# Fitting a minibinder to BolA

How does a small protein grip a surface where charged groups, greasy side chains and exposed backbone lie side by side? Each needs a different partner, and any polar group that gives up water needs something in return. That is the problem posed by this site on BolA, a DNA-binding transcriptional regulator from Acetobacteraceae.

The target sequence: MGKSQMRLNRMKKIVETALAPQEMAIEDESHRHAHHSAVKHAEIGGGETHYRMVIVSQKFMGMNRVQRSRLVHELLREEFTTGLHALALTLKTPEEYESLPKIRP

The starting minibinder, 91 residues long: MKEFMYPIFEKTFKIKEGEFRSDGYFKEVDGRKFLVIEHRMREKGEPAFLLAKDEILVKSEKEAIKLAKKYFEEVKKFFLYDLEFRKRLRQ

Folding the sequences together gives this model.
């Protein structure tokens, strides 16, 4: 397992342990932001700076959007100290997720 | 599957330390209606990034606009938290 994949795996394990998600998708989106760092002096490792996460968990029940986002950021706080820059989050309960349009026929 | 989507909401909140912006769209898919809302932030001197995205079933465009206003105010609070969170990481 290469160094660039370790953050994804760590975050996946942390989220699985803390939130027991019914569904989870994590996508490294660092390539979308590489040109934003016109001063690229700090991002030599390549990716692993920007992620998009969809987390579906019953543990979000009773929590508003701010509470959910804060929880996830605090769970992953250490990652922000070692290079994670941004998380784009979609955080839903299973009930909320089932209300979305079906993606497959 | 027929999909139609157009913008219905945008609002920006700016302070010395950065800015927060929400963009809302009304979407219809096979007769079902949704608010699609994207929240972006930018620290001063840095490029913007997506902070959160959501898709919410609604009964009408009017309801979608009402929710977009509500969610702008809610997620703005998280933007302020995130700015402080980042300051603490630097200390």
């Amino acid at each position: 397992m290469g160094k660039s994949q370790m953050r994804l795996n760590r975050m996946k394990k942390i989220v699985e342990t803390a939130l027991a998600p019914q569904e989870m998708a994590i996508e490294d989106e660092s390539h979308r932001h590489a040109h934003h760092s016109a001063v690229k002096h700090a991002e030599i490792g390549g990716g692993e700076t920007h992620y998009r996460m969809v987390i579906v968990s019953q543990k979000f029940m009773g929590m508003n959007r701010v509470q959910r986002s804060r929880l996830v950021h605090e769970l992953l706080r250490e990652e922000f100290t070692t290079g994670l820059h941004a998380l784009a989050l979609t955080l839903k309960t299973p009930e909320e997720y089932e209300s979305l349009p079906k993606i497959r026929p | 599957m027929k999909e139609f989507m157009y913008p219905i909401f945008e609002k920006t909140f700016k302070i010395k330390e950065g800015e927060f912006r929400s963009d809302g769209y009304f979407k219809e898919v096979d007769g079902r209606k949704f608010l699609v809302i994207e929240h972006r932030m930018r620290e001063k001197g840095e490029p913007a990034f997506l902070l959160a995205k959501d898709e919410i079933l609604v009964k009408s465009e009017k309801e979608a606009i009402k929710l977009a206003k509500k969610y702008f105010e809610e997620v703005k609070k998280f933007f302020l938290y995130d700015l402080e969170f980042r300051k603490r990481l630097r200390q």

Nothing here is measured at the bench; structures and binding outcomes alike are computed. Each mutant is made from the best design so far, called the baseline, and compared with it. Residues belong to the binder unless marked as the target's or BolA's.

## Strand 4 and the helix

Does predicted binding go up, go down or stay flat with E55M and D82L? Up. On strand 4, M55 keeps the backbone hydrogen bond to target K92 and adds contact with target L100 and P101. In the helix, L82 rests against target H73, which the aspartate only grazes. Elsewhere, R32 gains a hydrogen bond to the backbone of target S99, and F34 meets target L100. Trading acids for hydrophobic side chains plausibly suits both patches, though the credit cannot be divided. The pair joins the baseline.

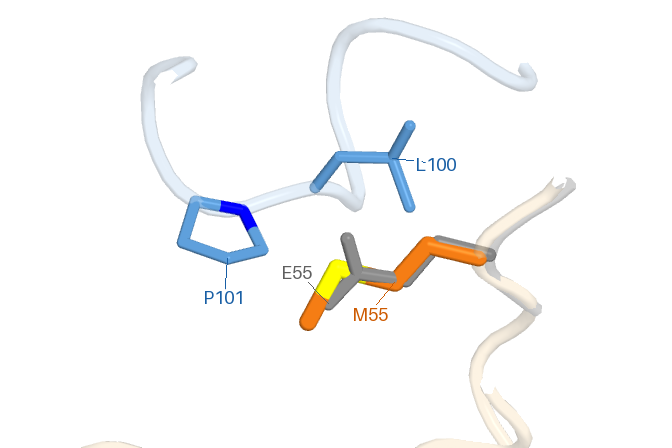
E55M beside target L100 and P101, with the old side chain in gray, the new one in orange and the target's residues in blue. Each close-up shows one of several predicted models, with close polar atoms joined by dashes; the discussion ignores those that don't recur across predictions.

V29W with F78Q: keep or toss? Toss; binding is predicted to worsen. On strand 2, W29 reaches target P105, whereas valine brushes target P101. In the helix, F78 spreads across BolA's V66, S69, R70 and H73, but glutamine holds only S69 of that group, despite hydrogen bonding to it. The recent R32 and F34 contacts disappear, as does the backbone bond between K53 and target L89. Losing the broad ring may be costly, but neither mutation is tested alone.

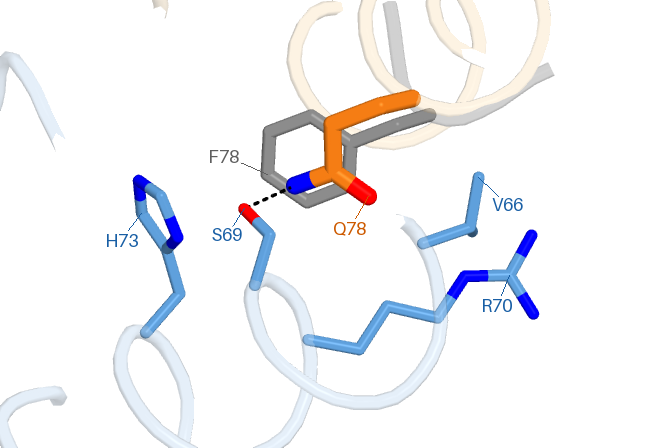
F78Q with target V66, S69, R70 and H73.

Which binds more strongly, the baseline or a mutant carrying F49L and Y71R? The baseline, by a wide predicted margin. In it, F49 on strand 4 sits against target A86, while Y71 in the helix lies along target R65 and hydrogen bonds to it. The mutant cannot be placed reliably on BolA, so its contacts are unknown. An arginine facing target R65 could be repelled, and leucine may fill less space than needed, but both ideas are conjecture.

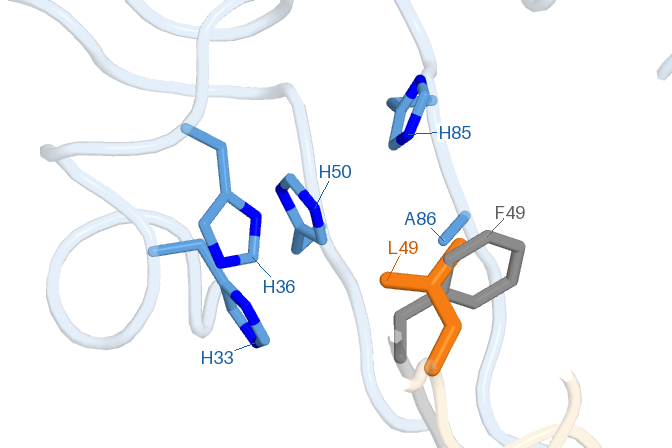
F49L with target H33, H36, H50, H85 and A86.

Tighter or looser after D54F and F85L? Much looser, the model predicts. D54 on strand 4 forms salt bridges with BolA's R65 and K92, and F85 in the helix leans on BolA's R77 and F80. Again, no trustworthy bound arrangement emerges. Phenylalanine cannot replace the acid's charge pairing, and leucine offers less surface than a ring, so either mutation could contribute.

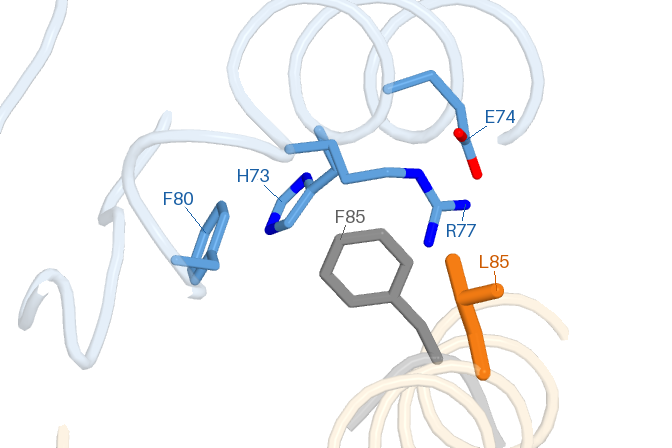
F85L, with the mutant overlaid on the baseline's pose, near target H73, E74, R77 and F80.

## Around the rim

Up, down or flat: what does Y81E do to modelled binding? Up. Tyrosine at this helix position lies against target R70 and hydrogen bonds to target E74. Glutamate instead makes a salt bridge with that arginine, suggesting that an opposite charge suits it better than a ring does. H39 also gains a hydrogen bond to target R65, and D54 settles against the same residue. Y81E is carried forward.

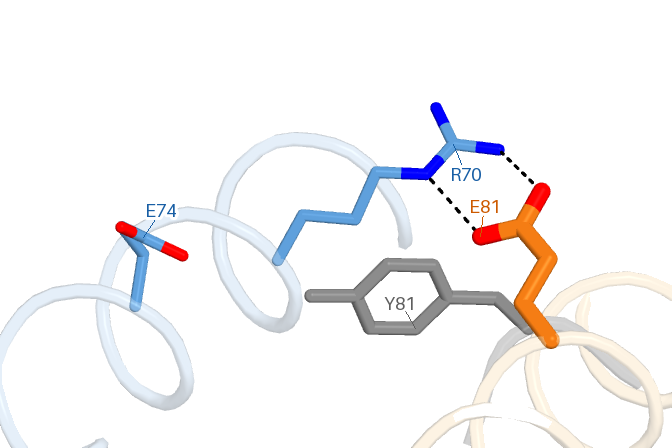
Y81E beside target R70 and E74.

Is I56R one to keep or to toss? Toss; computed binding weakens. I56 on strand 4 only skims target K92, and arginine finds no lasting partner, although F49 gains contact with target H85. The contacts explain little here. A positive charge may be unwelcome near the target's lysine, or the strand may prefer a branched hydrophobic residue.

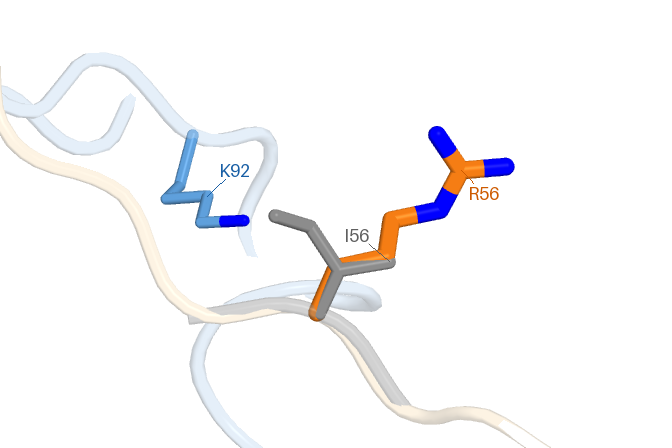
I56R near target K92.

Rank R90H against the baseline: which is expected to bind more strongly? Neither; they look equivalent. At this position near the end of the helix, neither arginine nor histidine engages BolA steadily, which probably explains the indifference. The baseline retains R90.

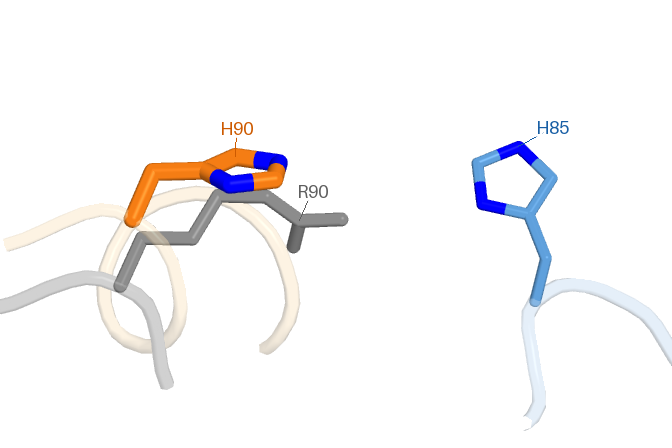
R90H shown with target H85.

Do E46S and L89R together make binding tighter or looser? Far looser, by prediction. In a loop, E46 lightly touches target H36 and S37, while serine makes no stable contact. In the helix, L89 nestles against BolA's F80 and T81, but arginine gives that up and brings its charge near target R77. P47 also parts from target H36, and F85 from target F80. F49 gains target H85, while K53 comes close to the similarly charged target R52. Repulsion in place of hydrophobic packing is a likely cause, though E46S cannot be cleared.

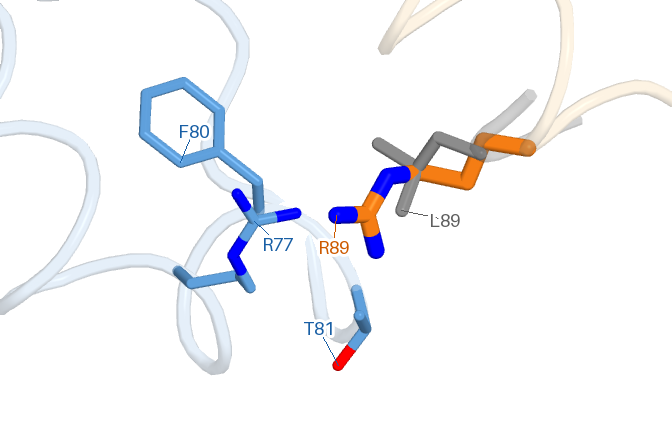
L89R with target R77, F80 and T81.

Does R32W send predicted affinity up, send it down or leave it flat? Sharply down. R32 on strand 3 hydrogen bonds to the backbone of target S99. Tryptophan has no settled contact with BolA, and K53 again approaches target R52. These small changes do not fully account for so large a drop; perhaps the bulky ring fits poorly here, or the positive charge matters.

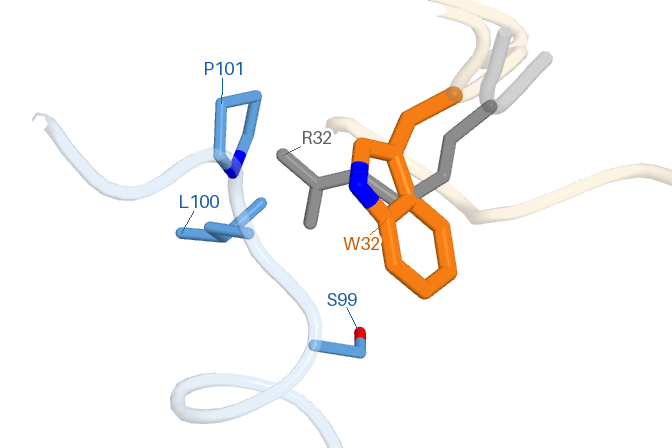
R32W near target S99, L100 and P101.

Keep or toss F85E? Toss; the model expects weaker binding. The phenylalanine covers BolA's R77 and F80, whereas glutamate scarcely reaches the arginine and forms no salt bridge. A nearby opposite charge apparently does not repay the loss of aromatic packing.

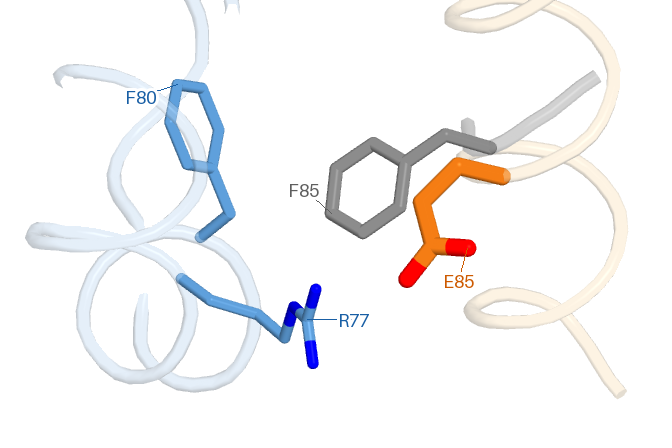
F85E beside target R77 and F80.

## Across BolA's helix and sheet

Which ranks higher for binding, V75F or the baseline? The mutant is predicted to be far stronger. Valine at this helix position falls just short of packing with target R65 and V66, while phenylalanine presses against both. I56 now meets target R65 too, and binder E74 meets target V66, although F34 leaves target L100 and H39 loses its hydrogen bond to target R65. The larger side chain seems to fill a gap between the helices. V75F enters the baseline.

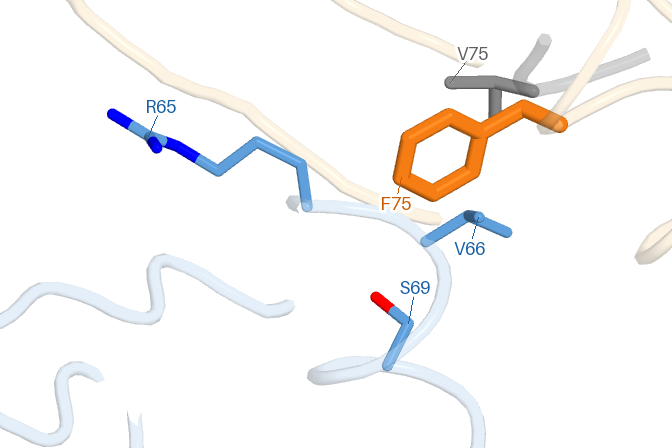
V75F with target R65, V66 and S69.

Is modelled binding tighter or looser after R32K? Neither, really. Lysine loses the hydrogen bond to the backbone of target S99 and merely brushes that residue, so the bond itself looks dispensable. Set beside R32W, this suggests that a flexible, positive side chain matters more. R32 stays.

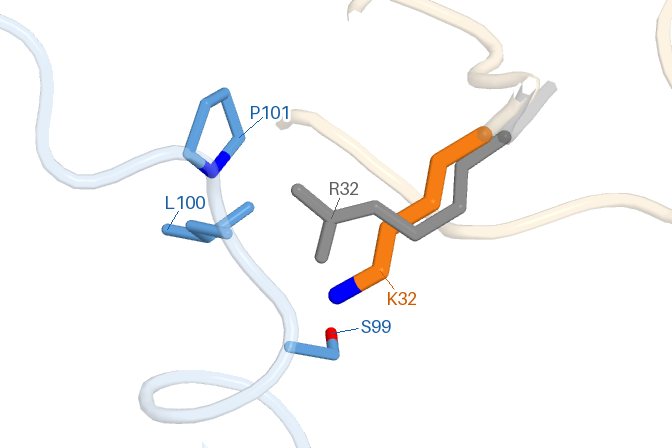
R32K near target S99, L100 and P101.

Up, down or flat for K53N? Flat, according to the prediction. On strand 4, asparagine removes a positive charge near target R52, preserves the backbone pairing with target L89 and still hydrogen bonds to target T90. This position probably works mainly through its backbone, with little cost from the neighboring like charges. The baseline is unchanged.

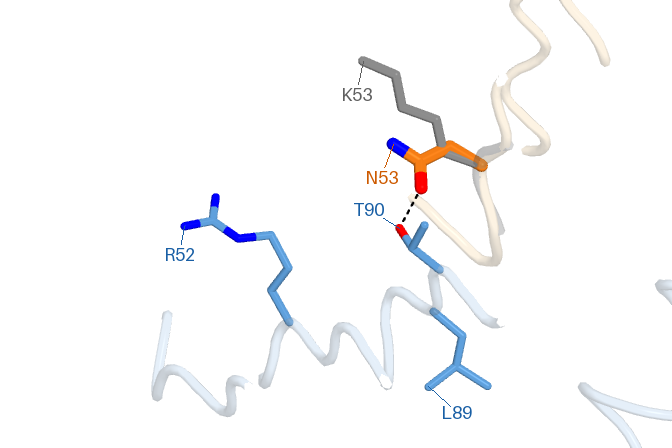
K53N with target R52, L89 and T90.

Should F75N be kept or tossed? Tossed; predicted binding falls. Asparagine only grazes target V66, where the ring covers both it and target R65. The I56 and E74 contacts with those residues vanish, along with R32's hydrogen bond, though F34 regains target L100. Both valine and asparagine trail phenylalanine, which supports a need for hydrophobic bulk.

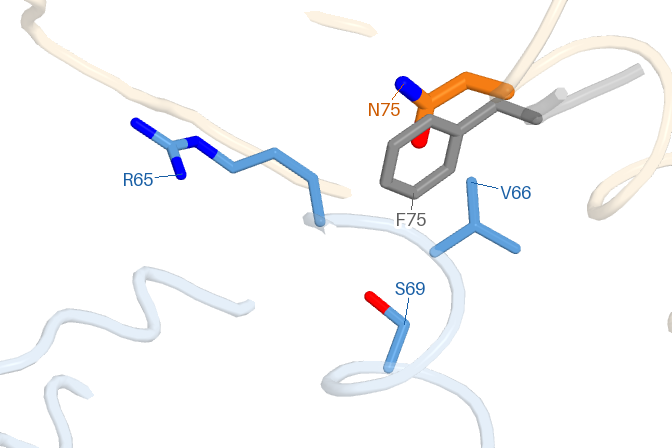
F75N with target R65, V66 and S69.

Between E81D and the baseline, which holds BolA more strongly? They come out about level in the model. Aspartate is shorter than glutamate but still forms the salt bridge with target R70, so charge appears to count for more than reach. E81 remains.

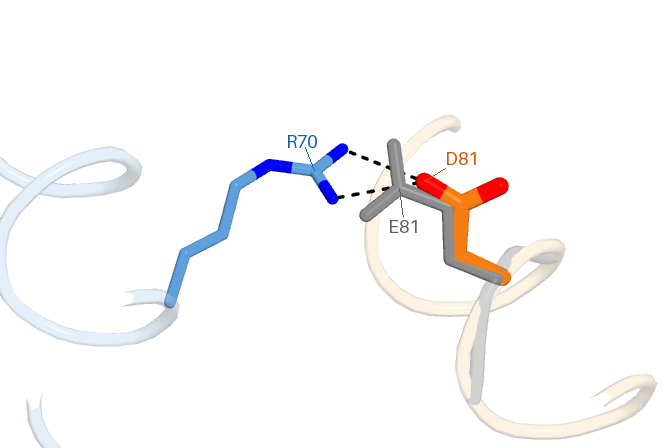
E81D beside target R70.

Tighter or looser with A52I and L82W? Much looser, as computed. On strand 4, alanine lightly touches target S69 and L89, and isoleucine makes fuller contact with the latter. In the helix, W82 abandons leucine's hold on target H73 and only skims target H85. R86 loses its hydrogen bond to the backbone of target H85, and R88 ends up near the positive target R77. The added bulk may push the surfaces out of alignment, but which mutation is responsible is unresolved. Neither is kept.

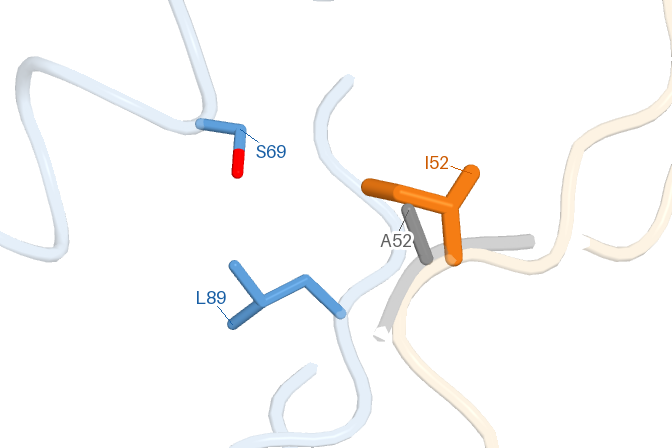
A52I near target S69 and L89.

## The whole interface

The best design carries E55M, V75F, Y81E and D82L, and is predicted to bind far better than the starting one.

Its sequence: MKEFMYPIFEKTFKIKEGEFRSDGYFKEVDGRKFLVIEHRMREKGEPAFLLAKDMILVKSEKEAIKLAKKYFEEFKKFFLELLEFRKRLRQ

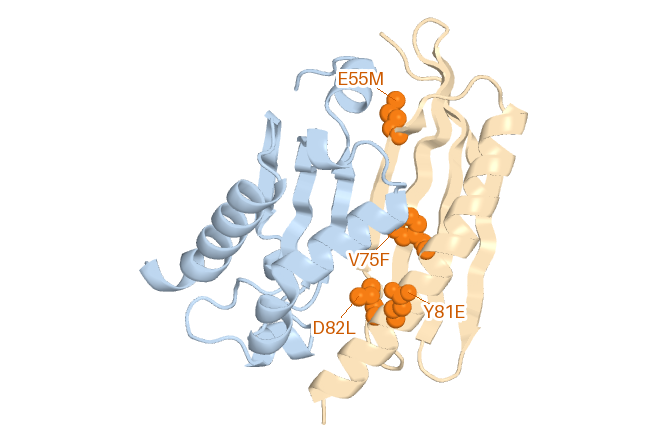
The final complex, with BolA in pale blue, the binder in pale orange and the side chains that differ from the start as orange spheres.

The predictions favor a binder that pairs a strand with the backbone of target L89 and lays a largely hydrophobic helix face along BolA's helix. The clearest preferences are an aromatic ring at 75 against target R65 and V66, another at 85 against target R77 and F80, and an acid of either length at 81 opposite target R70. Position 32 accepts arginine or lysine, and position 56 prefers isoleucine to arginine, while 53 and 90 tolerate the replacements tried.

Paired mutations give less certain support for rings at 49, 71 and 78, an acid at 54 for target R65 and K92, and medium-sized hydrophobic side chains at 55, 82 and 89. The predictions argue against swapping well-packed rings for polar residues, adding positive charge beside BolA's arginines and lysines, and placing tryptophan at 32 or possibly 82.